Student: The target is a bacterial DNA-binding transcriptional regulator of the MerR family: MTIQEAARRSGLSAHTLRYYERIGLIHSVGRDGSGHRDYAEEDLQWLEFLLKLRTTGMPIADMCRYAELRRMGDHTATERMHMLELHRERVRSRIAELTQDLKVLDYKIDNYRELM

The starting binder is an antibody Fv: VH: EVQLVQSGAEVKKPGESLKISCKGSGYNFEVYGIGWVRQMPGKGLEWMGMIFPNSSLIYYSEKFKVQVTISADKSISTAYLQWSSLKASDTAMYYCARVNLSSWYAMDYWGQGTLVTVSS VL: DIVMTQTPLSLSVTPGQPASISCRSSQSFPSSEDPPNLHWYLQKPGQSPQLLIYEVSKRFSGVPDRFSGSGSGTDFTLKISRVEAEDVGVYYCMQLHFTTFTFGQGTKVEIK

Here is the predicted structure of the unmutated complex.
Amino acid sequence: MTIQEAARRSGLSAHTLRYYERIGLIHSVGRDGSGHRDYAEEDLQWLEFLLKLRTTGMPIADMCRYAELRRMGDHTATERMHMLELHRERVRSRIAELTQDLKVLDYKIDNYRELM
Amino acid sequence: EVQLVQSGAEVKKPGESLKISCKGSGYNFEVYGIGWVRQMPGKGLEWMGMIFPNSSLIYYSEKFKVQVTISADKSISTAYLQWSSLKASDTAMYYCARVNLSSWYAMDYWGQGTLVTVSS
Amino acid sequence: DIVMTQTPLSLSVTPGQPASISCRSSQSFPSSEDPPNLHWYLQKPGQSPQLLIYEVSKRFSGVPDRFSGSGSGTDFTLKISRVEAEDVGVYYCMQLHFTTFTFGQGTKVEIK
């Protein structure tokens, strides 16, 4: 699929996709017979994963390192797993904080209802 | 008030085992990591490793991964650093610190330190 | 793998004058919009380390506003606008790279 179609399906701009390619987040995108970028479904699956890392707050630098390790092959799998584990701890910590804040809100709401 | 209270100073002989503790209070122990930092006499700070008690994930510095064991008991909000066989070169001050994941892993609160002296 | 280099290693400052400490990472931080995991600590004589600045430029609770941090990429700076006697001690930068924390060698700050 074209870069415009990949952008539409991912919700990103074509400019952002070119930027991701330039910094190494997306690598070796194929070309069609006219020399235009031809995104495969594997490229979109990879992009969807990258977007989950980004929306959960992984720094671009860490995402670039993760992508570099992935291109180096299966011998880097342990290091890649450790990067995702540490990131997951940060996500879990954020969820725990929000859960605690919600309990405070529930307590305050309950108090107001008792005044009714 | 967030506090990390470490076990008291230790005087040991080479070859002995040792387990020192770091008890957290005033916060949800499971939401944060605990890091361990060594400071040899007159030297700078060295990161030894860290633990995330809720998930039991443990990360070691390459230098220390064979020399120490990091663990935690979340039921009593306590992290541990232990040696199976101490060496004279293990003589140092050992700090624990709370790793704040919301502050990009800053060590925001520190224990008072445990001085470990290993001599014949 | 990653080296954090502090300069100077020792600094003697007249009270009330500014001080500046540099920290250089051997590995770059590629985007200013990423929250960088570069932090500054102070260890006063005979005390535990304490967090001063986290995420390059954010002051930790209770830290006076004479302390400021800045930087991007590989180069980071801690500034003290007017050094006071209580600011003596050893200053450390620290960065998390992947799963490893790395401290700088430390900068000893003294009053002359």

How does it sit?

Tutor: All structures and binding changes here are computed predictions, not measurements. H: and L: mark the heavy and light chains, each numbered sequentially, and unprefixed residues are the target's.

The heavy chain lies along a target helix. H:M50, H:F52, H:Y59 and H:Y105 surround L86, joined by L:T99, while H:L101 and H:S102 reach farther along. H:W104, L:P30 and L:D34 meet a second patch, from P59 to A61.

Student: How would H:W104E change engagement with the target?

Tutor: Predicted engagement is about unchanged. The CDR-H3 tryptophan rests against P59 and R90. Glutamate instead forms a salt bridge with R90, and H:M50 leaves L86. The charge pairing may offset the lost packing.

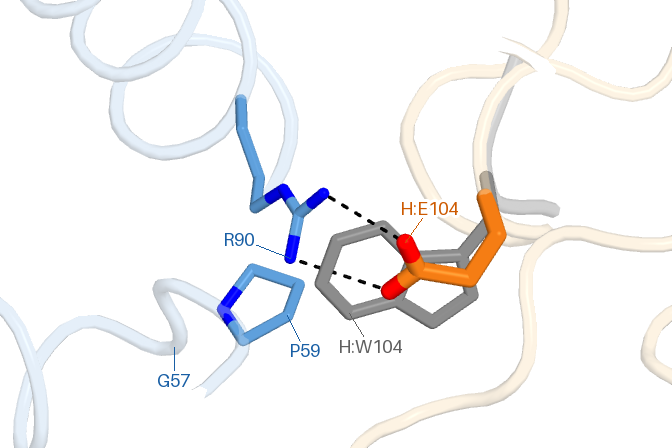
H:W104E near G57, P59 and R90, with the old side chain gray, the new one orange and target residues blue. In every panel, a dashed line is a polar contact in that particular model; a bond that most other predictions lack is treated as absent in the text.

Student: Could L:D34I cost the binder some grip?

Tutor: No, the modelled grip stays much as before. This CDR-L1 aspartate touches P59 and I60 and hydrogen-bonds to the backbone of I60 and A61. Isoleucine's side chain cannot make those bonds and only grazes A61, so they seem dispensable.

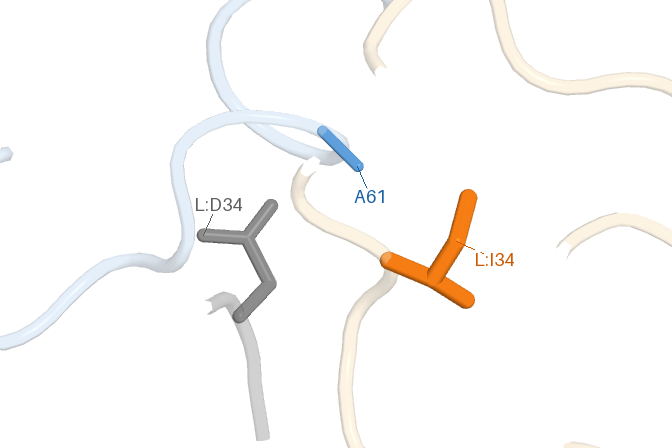
L:D34I near A61, with the old binder laid onto the new pose.

Student: Tell me whether the H:W104G mutant gains or loses affinity.

Tutor: Neither; predicted affinity is about the same. Glycine gives up the ring's contacts with P59 and R90 and offers nothing steady in return. That suggests the tryptophan contributes little, despite its size.

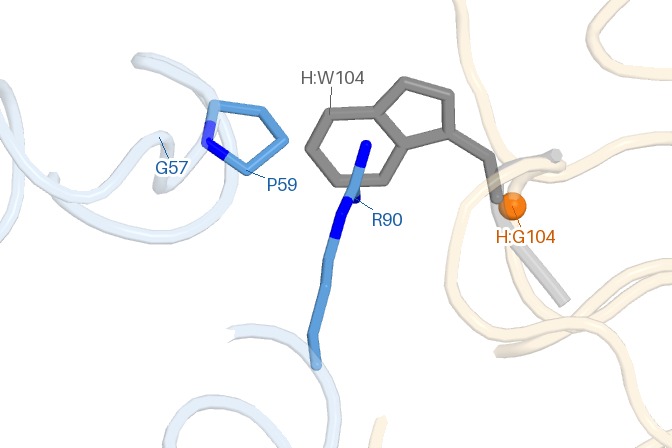
H:W104G beside G57, P59 and R90.

Student: Will the target be bound less tightly after L:T99L?

Tutor: No, about equally tightly in the prediction. Either side chain at this CDR-L3 position meets H82 and L86. Leucine is more hydrophobic, but H:M50 loses touch with L86, and H:Y59 and H:Y105 lose their hydrogen bonds to its backbone, perhaps cancelling any benefit.

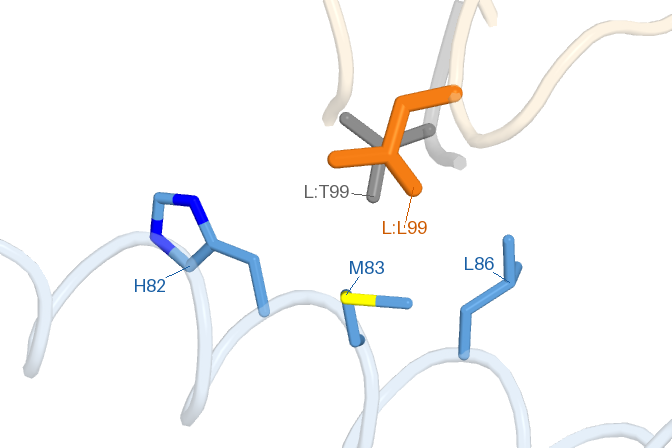
L:T99L beside H82, M83 and L86.

Student: How would L:E33T change engagement?

Tutor: It leaves computed engagement roughly where it is. The CDR-L1 glutamate only brushes R54, and threonine finds no lasting partner, so there is probably little to lose. H:M50 again slips off L86 without evident cost.

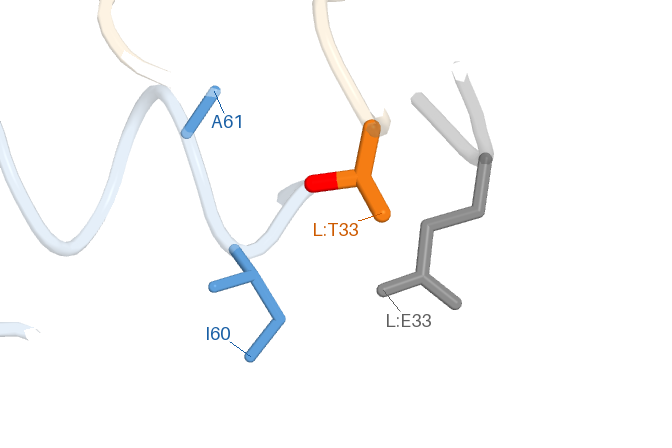
L:E33T near I60 and A61, with the old binder laid onto the new pose.

Student: Could H:L57R + H:W104D + H:Y105V cost some grip?

Tutor: Yes, the predicted grip loosens. Beforehand, H:L57 in CDR-H2 lies against E85 and E89, H:W104 covers P59 and R90, and H:Y105 contacts L86 and R90 while bonding to the L86 backbone. The mutant cannot be placed reliably, so its contacts are unknown. Since H:W104 tolerates glutamate and glycine, losing the tyrosine is a plausible cause, but no swap is isolated.

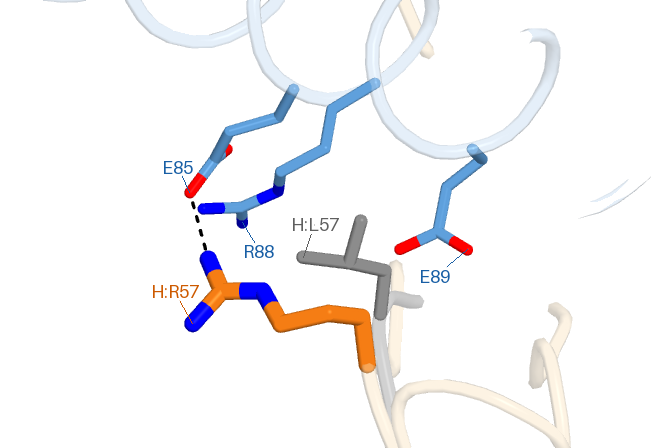
H:L57R near E85, R88 and E89.

Student: Does H:L101P gain or lose affinity?

Tutor: It gains predicted affinity and replaces the start as the best design so far. Proline touches E89, R90 and S93 just as leucine does, so the contacts don't explain the gain. Its ring restricts the backbone and may hold CDR-H3 in a shape that suits the helix.

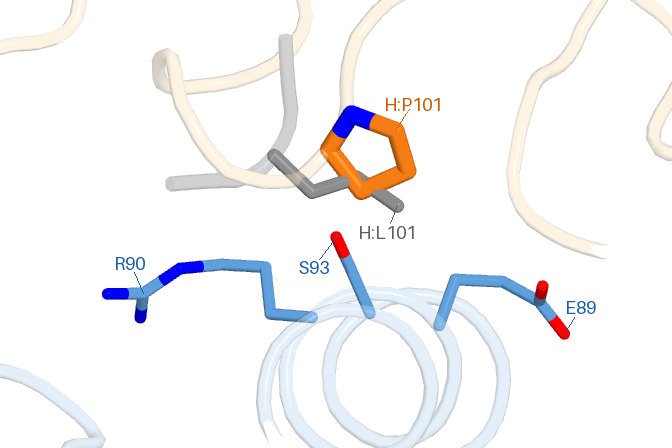
H:L101P beside E89, R90 and S93.

Student: With that proline kept, will the target be bound less tightly after L:P35N?

Tutor: No, it is expected to be bound about as tightly. Both residues sit against P59 from CDR-L1, so this contact apparently doesn't need proline's rigidity. The swap is not carried forward.

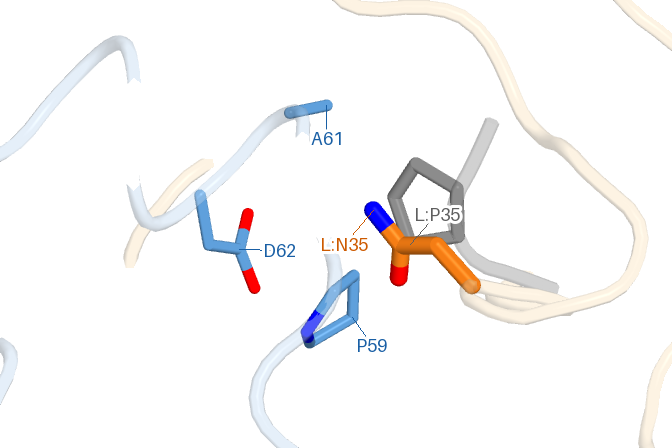
L:P35N near P59, A61 and D62.

Student: What would H:N54G do to engagement?

Tutor: It strengthens modelled engagement, and joins H:L101P in the best design so far. Neither asparagine nor glycine steadily touches the target from this CDR-H2 position, although L:S31 now reaches A61. Glycine allows backbone angles that other residues find difficult, so it might ease the loop's turn, but the contacts give no direct explanation.

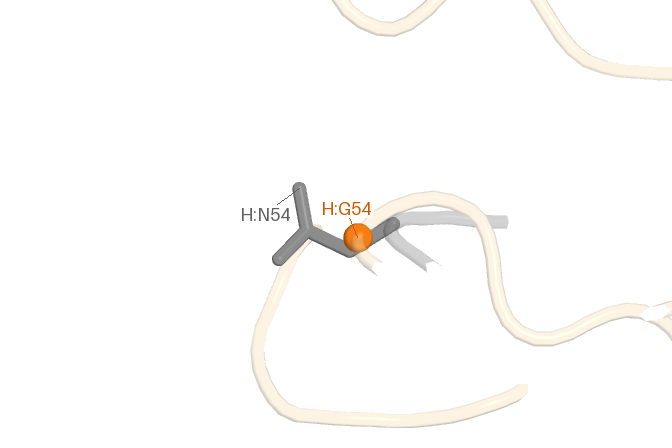
H:N54G, with no target residue close enough to be drawn.

Student: Could H:P101L + H:S102K + L:F98G loosen the grip?

Tutor: Yes, the predicted grip loosens greatly. Leucine keeps proline's partners. Lysine trades serine's hydrogen bonds to S93 and E97 for a salt bridge with E97. In CDR-L3, phenylalanine's packing against R65 and E79 disappears, and glycine merely skims L86. Elsewhere, L:D34 takes over from L:S31 against A61, and H:S55 loses its bond to R92.

Undoing the helpful proline and emptying the space at L:F98 could both hurt, though their shares cannot be separated.

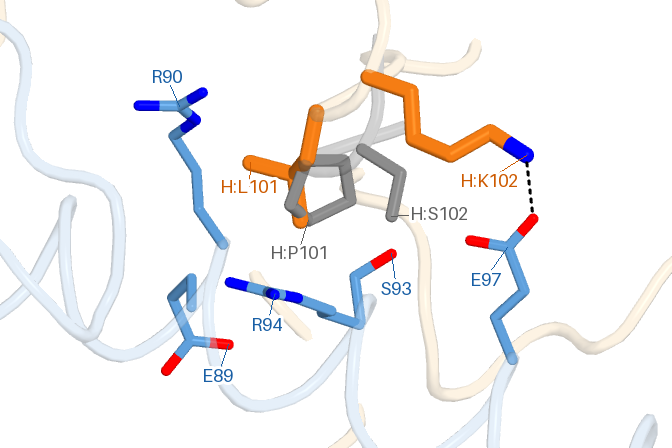
H:P101L + H:S102K beside E89, R90, S93, R94 and E97.

Student: Tell me whether H:S55E + H:P101Q + L:T99Y gains or loses affinity.

Tutor: It loses a great deal of predicted affinity. In the best design so far, H:S55 hydrogen-bonds to E89 and R92, H:P101 lies against E89, R90 and S93, and L:T99 meets H82 and L86. No trustworthy arrangement emerges for the mutant. Glutamate might repel E89, glutamine might free the loop, and tyrosine might crowd the helix, but these are conjectures.

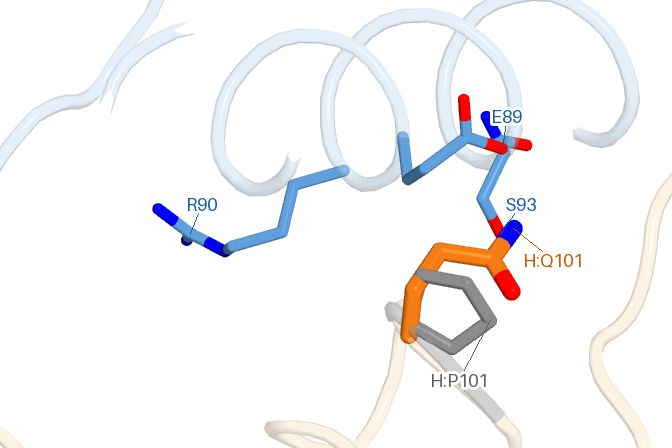
H:P101Q near E89, R90 and S93, with the mutant laid onto the earlier design's pose.

Student: Will the target be held less tightly after H:S55K?

Tutor: No, computed binding is about equally tight, and serine stays. Lysine gives up the hydrogen bonds to E89 and R92 and lies against R92, bringing like charges together. L:S31 leaves A61, while L:F98 gains contact with D62 and L:T99 with M83. The added packing may balance the less favorable polar chemistry.

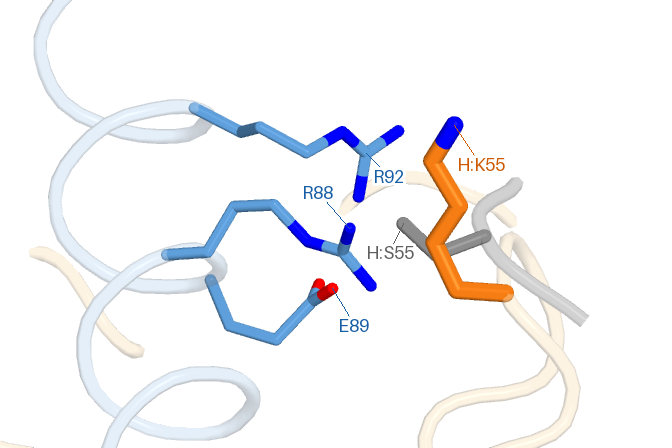
H:S55K beside R88, E89 and R92.

Student: How would H:L57R + L:P35N + L:F98Q change engagement?

Tutor: It weakens predicted engagement. Arginine gives up leucine's contact with E89 but forms a salt bridge with E85 and a hydrogen bond to H82. Asparagine loses proline's hold on P59, and glutamine meets R65 and M83 where phenylalanine meets R65 and E79. H:S55 also parts from R92, H:Y105 from R90 and L:S31 from A61.

L:P35N is neutral alone in an earlier design, which casts some suspicion on the other swaps. A new salt bridge evidently doesn't guarantee a better interface.

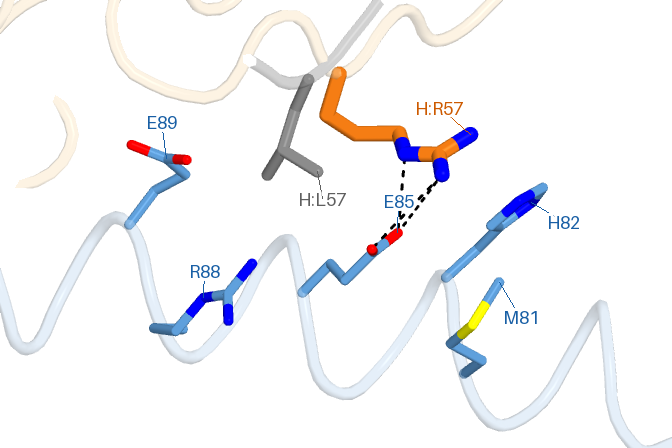
H:L57R among M81, H82, E85, R88 and E89.

Student: Could H:S102K + H:W104Y + L:F98I cost the binder some grip?

Tutor: No, the modelled grip tightens, and these swaps are kept. Lysine replaces serine's hydrogen bonds by lying along S93 and pairing with the negative E97. Tyrosine keeps tryptophan's contact with P59 and exchanges R90 for D62, to which it hydrogen-bonds. Isoleucine leaves phenylalanine's partners, R65 and E79, for the hydrophobic M83.

Around them, the H:P101 backbone bonds to R90, and L:E33 bonds to Y19 and touches A61. H:Y105 loses R90, L:S31 loses A61 and L:P35 loses P59. Each new side chain seems suited to its partner, but the credit belongs to the set, especially as H:S102K also appears in a much poorer mutant.

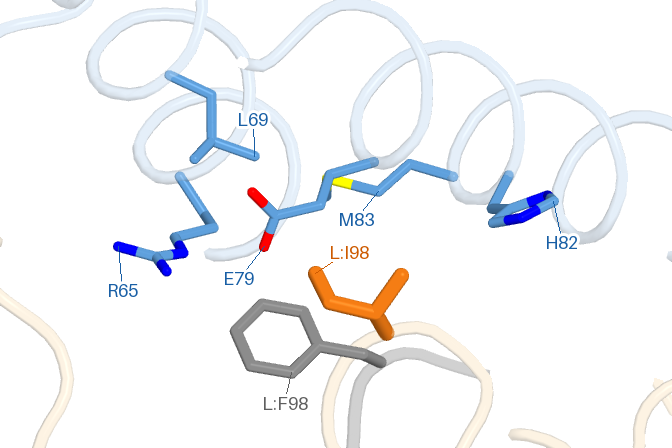
L:F98I among R65, L69, E79, H82 and M83.

Student: Which design is best overall?

Tutor: The one carrying H:N54G + H:L101P + H:S102K + H:W104Y + L:F98I. It is predicted to bind far better than the start, with moderate confidence in its interface: VH: EVQLVQSGAEVKKPGESLKISCKGSGYNFEVYGIGWVRQMPGKGLEWMGMIFPGSSLIYYSEKFKVQVTISADKSISTAYLQWSSLKASDTAMYYCARVNPKSYYAMDYWGQGTLVTVSS VL: DIVMTQTPLSLSVTPGQPASISCRSSQSFPSSEDPPNLHWYLQKPGQSPQLLIYEVSKRFSGVPDRFSGSGSGTDFTLKISRVEAEDVGVYYCMQLHITTFTFGQGTKVEIK

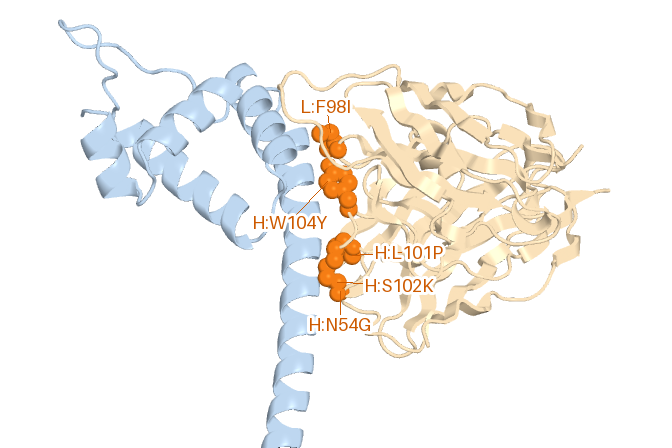
The whole final complex, with the target pale blue, the binder pale orange and side chains that differ from the start as orange spheres.

Student: What does this target want from a binder?

Tutor: The predictions favor aromatic side chains around L86, supplied by H:F52, H:Y59 and H:Y105, with L:T99 beside them and H:L57 against E85 and E89. The clearest single gains come from proline at H:101 and glycine at H:54, probably through loop shape. As a group, they also favor a positive residue at H:102 facing E97, a hydrogen-bonding aromatic at H:104 facing P59 and D62, and a branched hydrophobic residue at L:98 against M83.

CDR-L1 covers the stretch from P59 to E68 and tolerates each single swap tried there. The changes to avoid are known only from combinations: removing H:P101, replacing H:Y105 with valine, putting glycine or glutamine at L:98, or introducing arginine at H:57, glutamate at H:55 or tyrosine at L:99.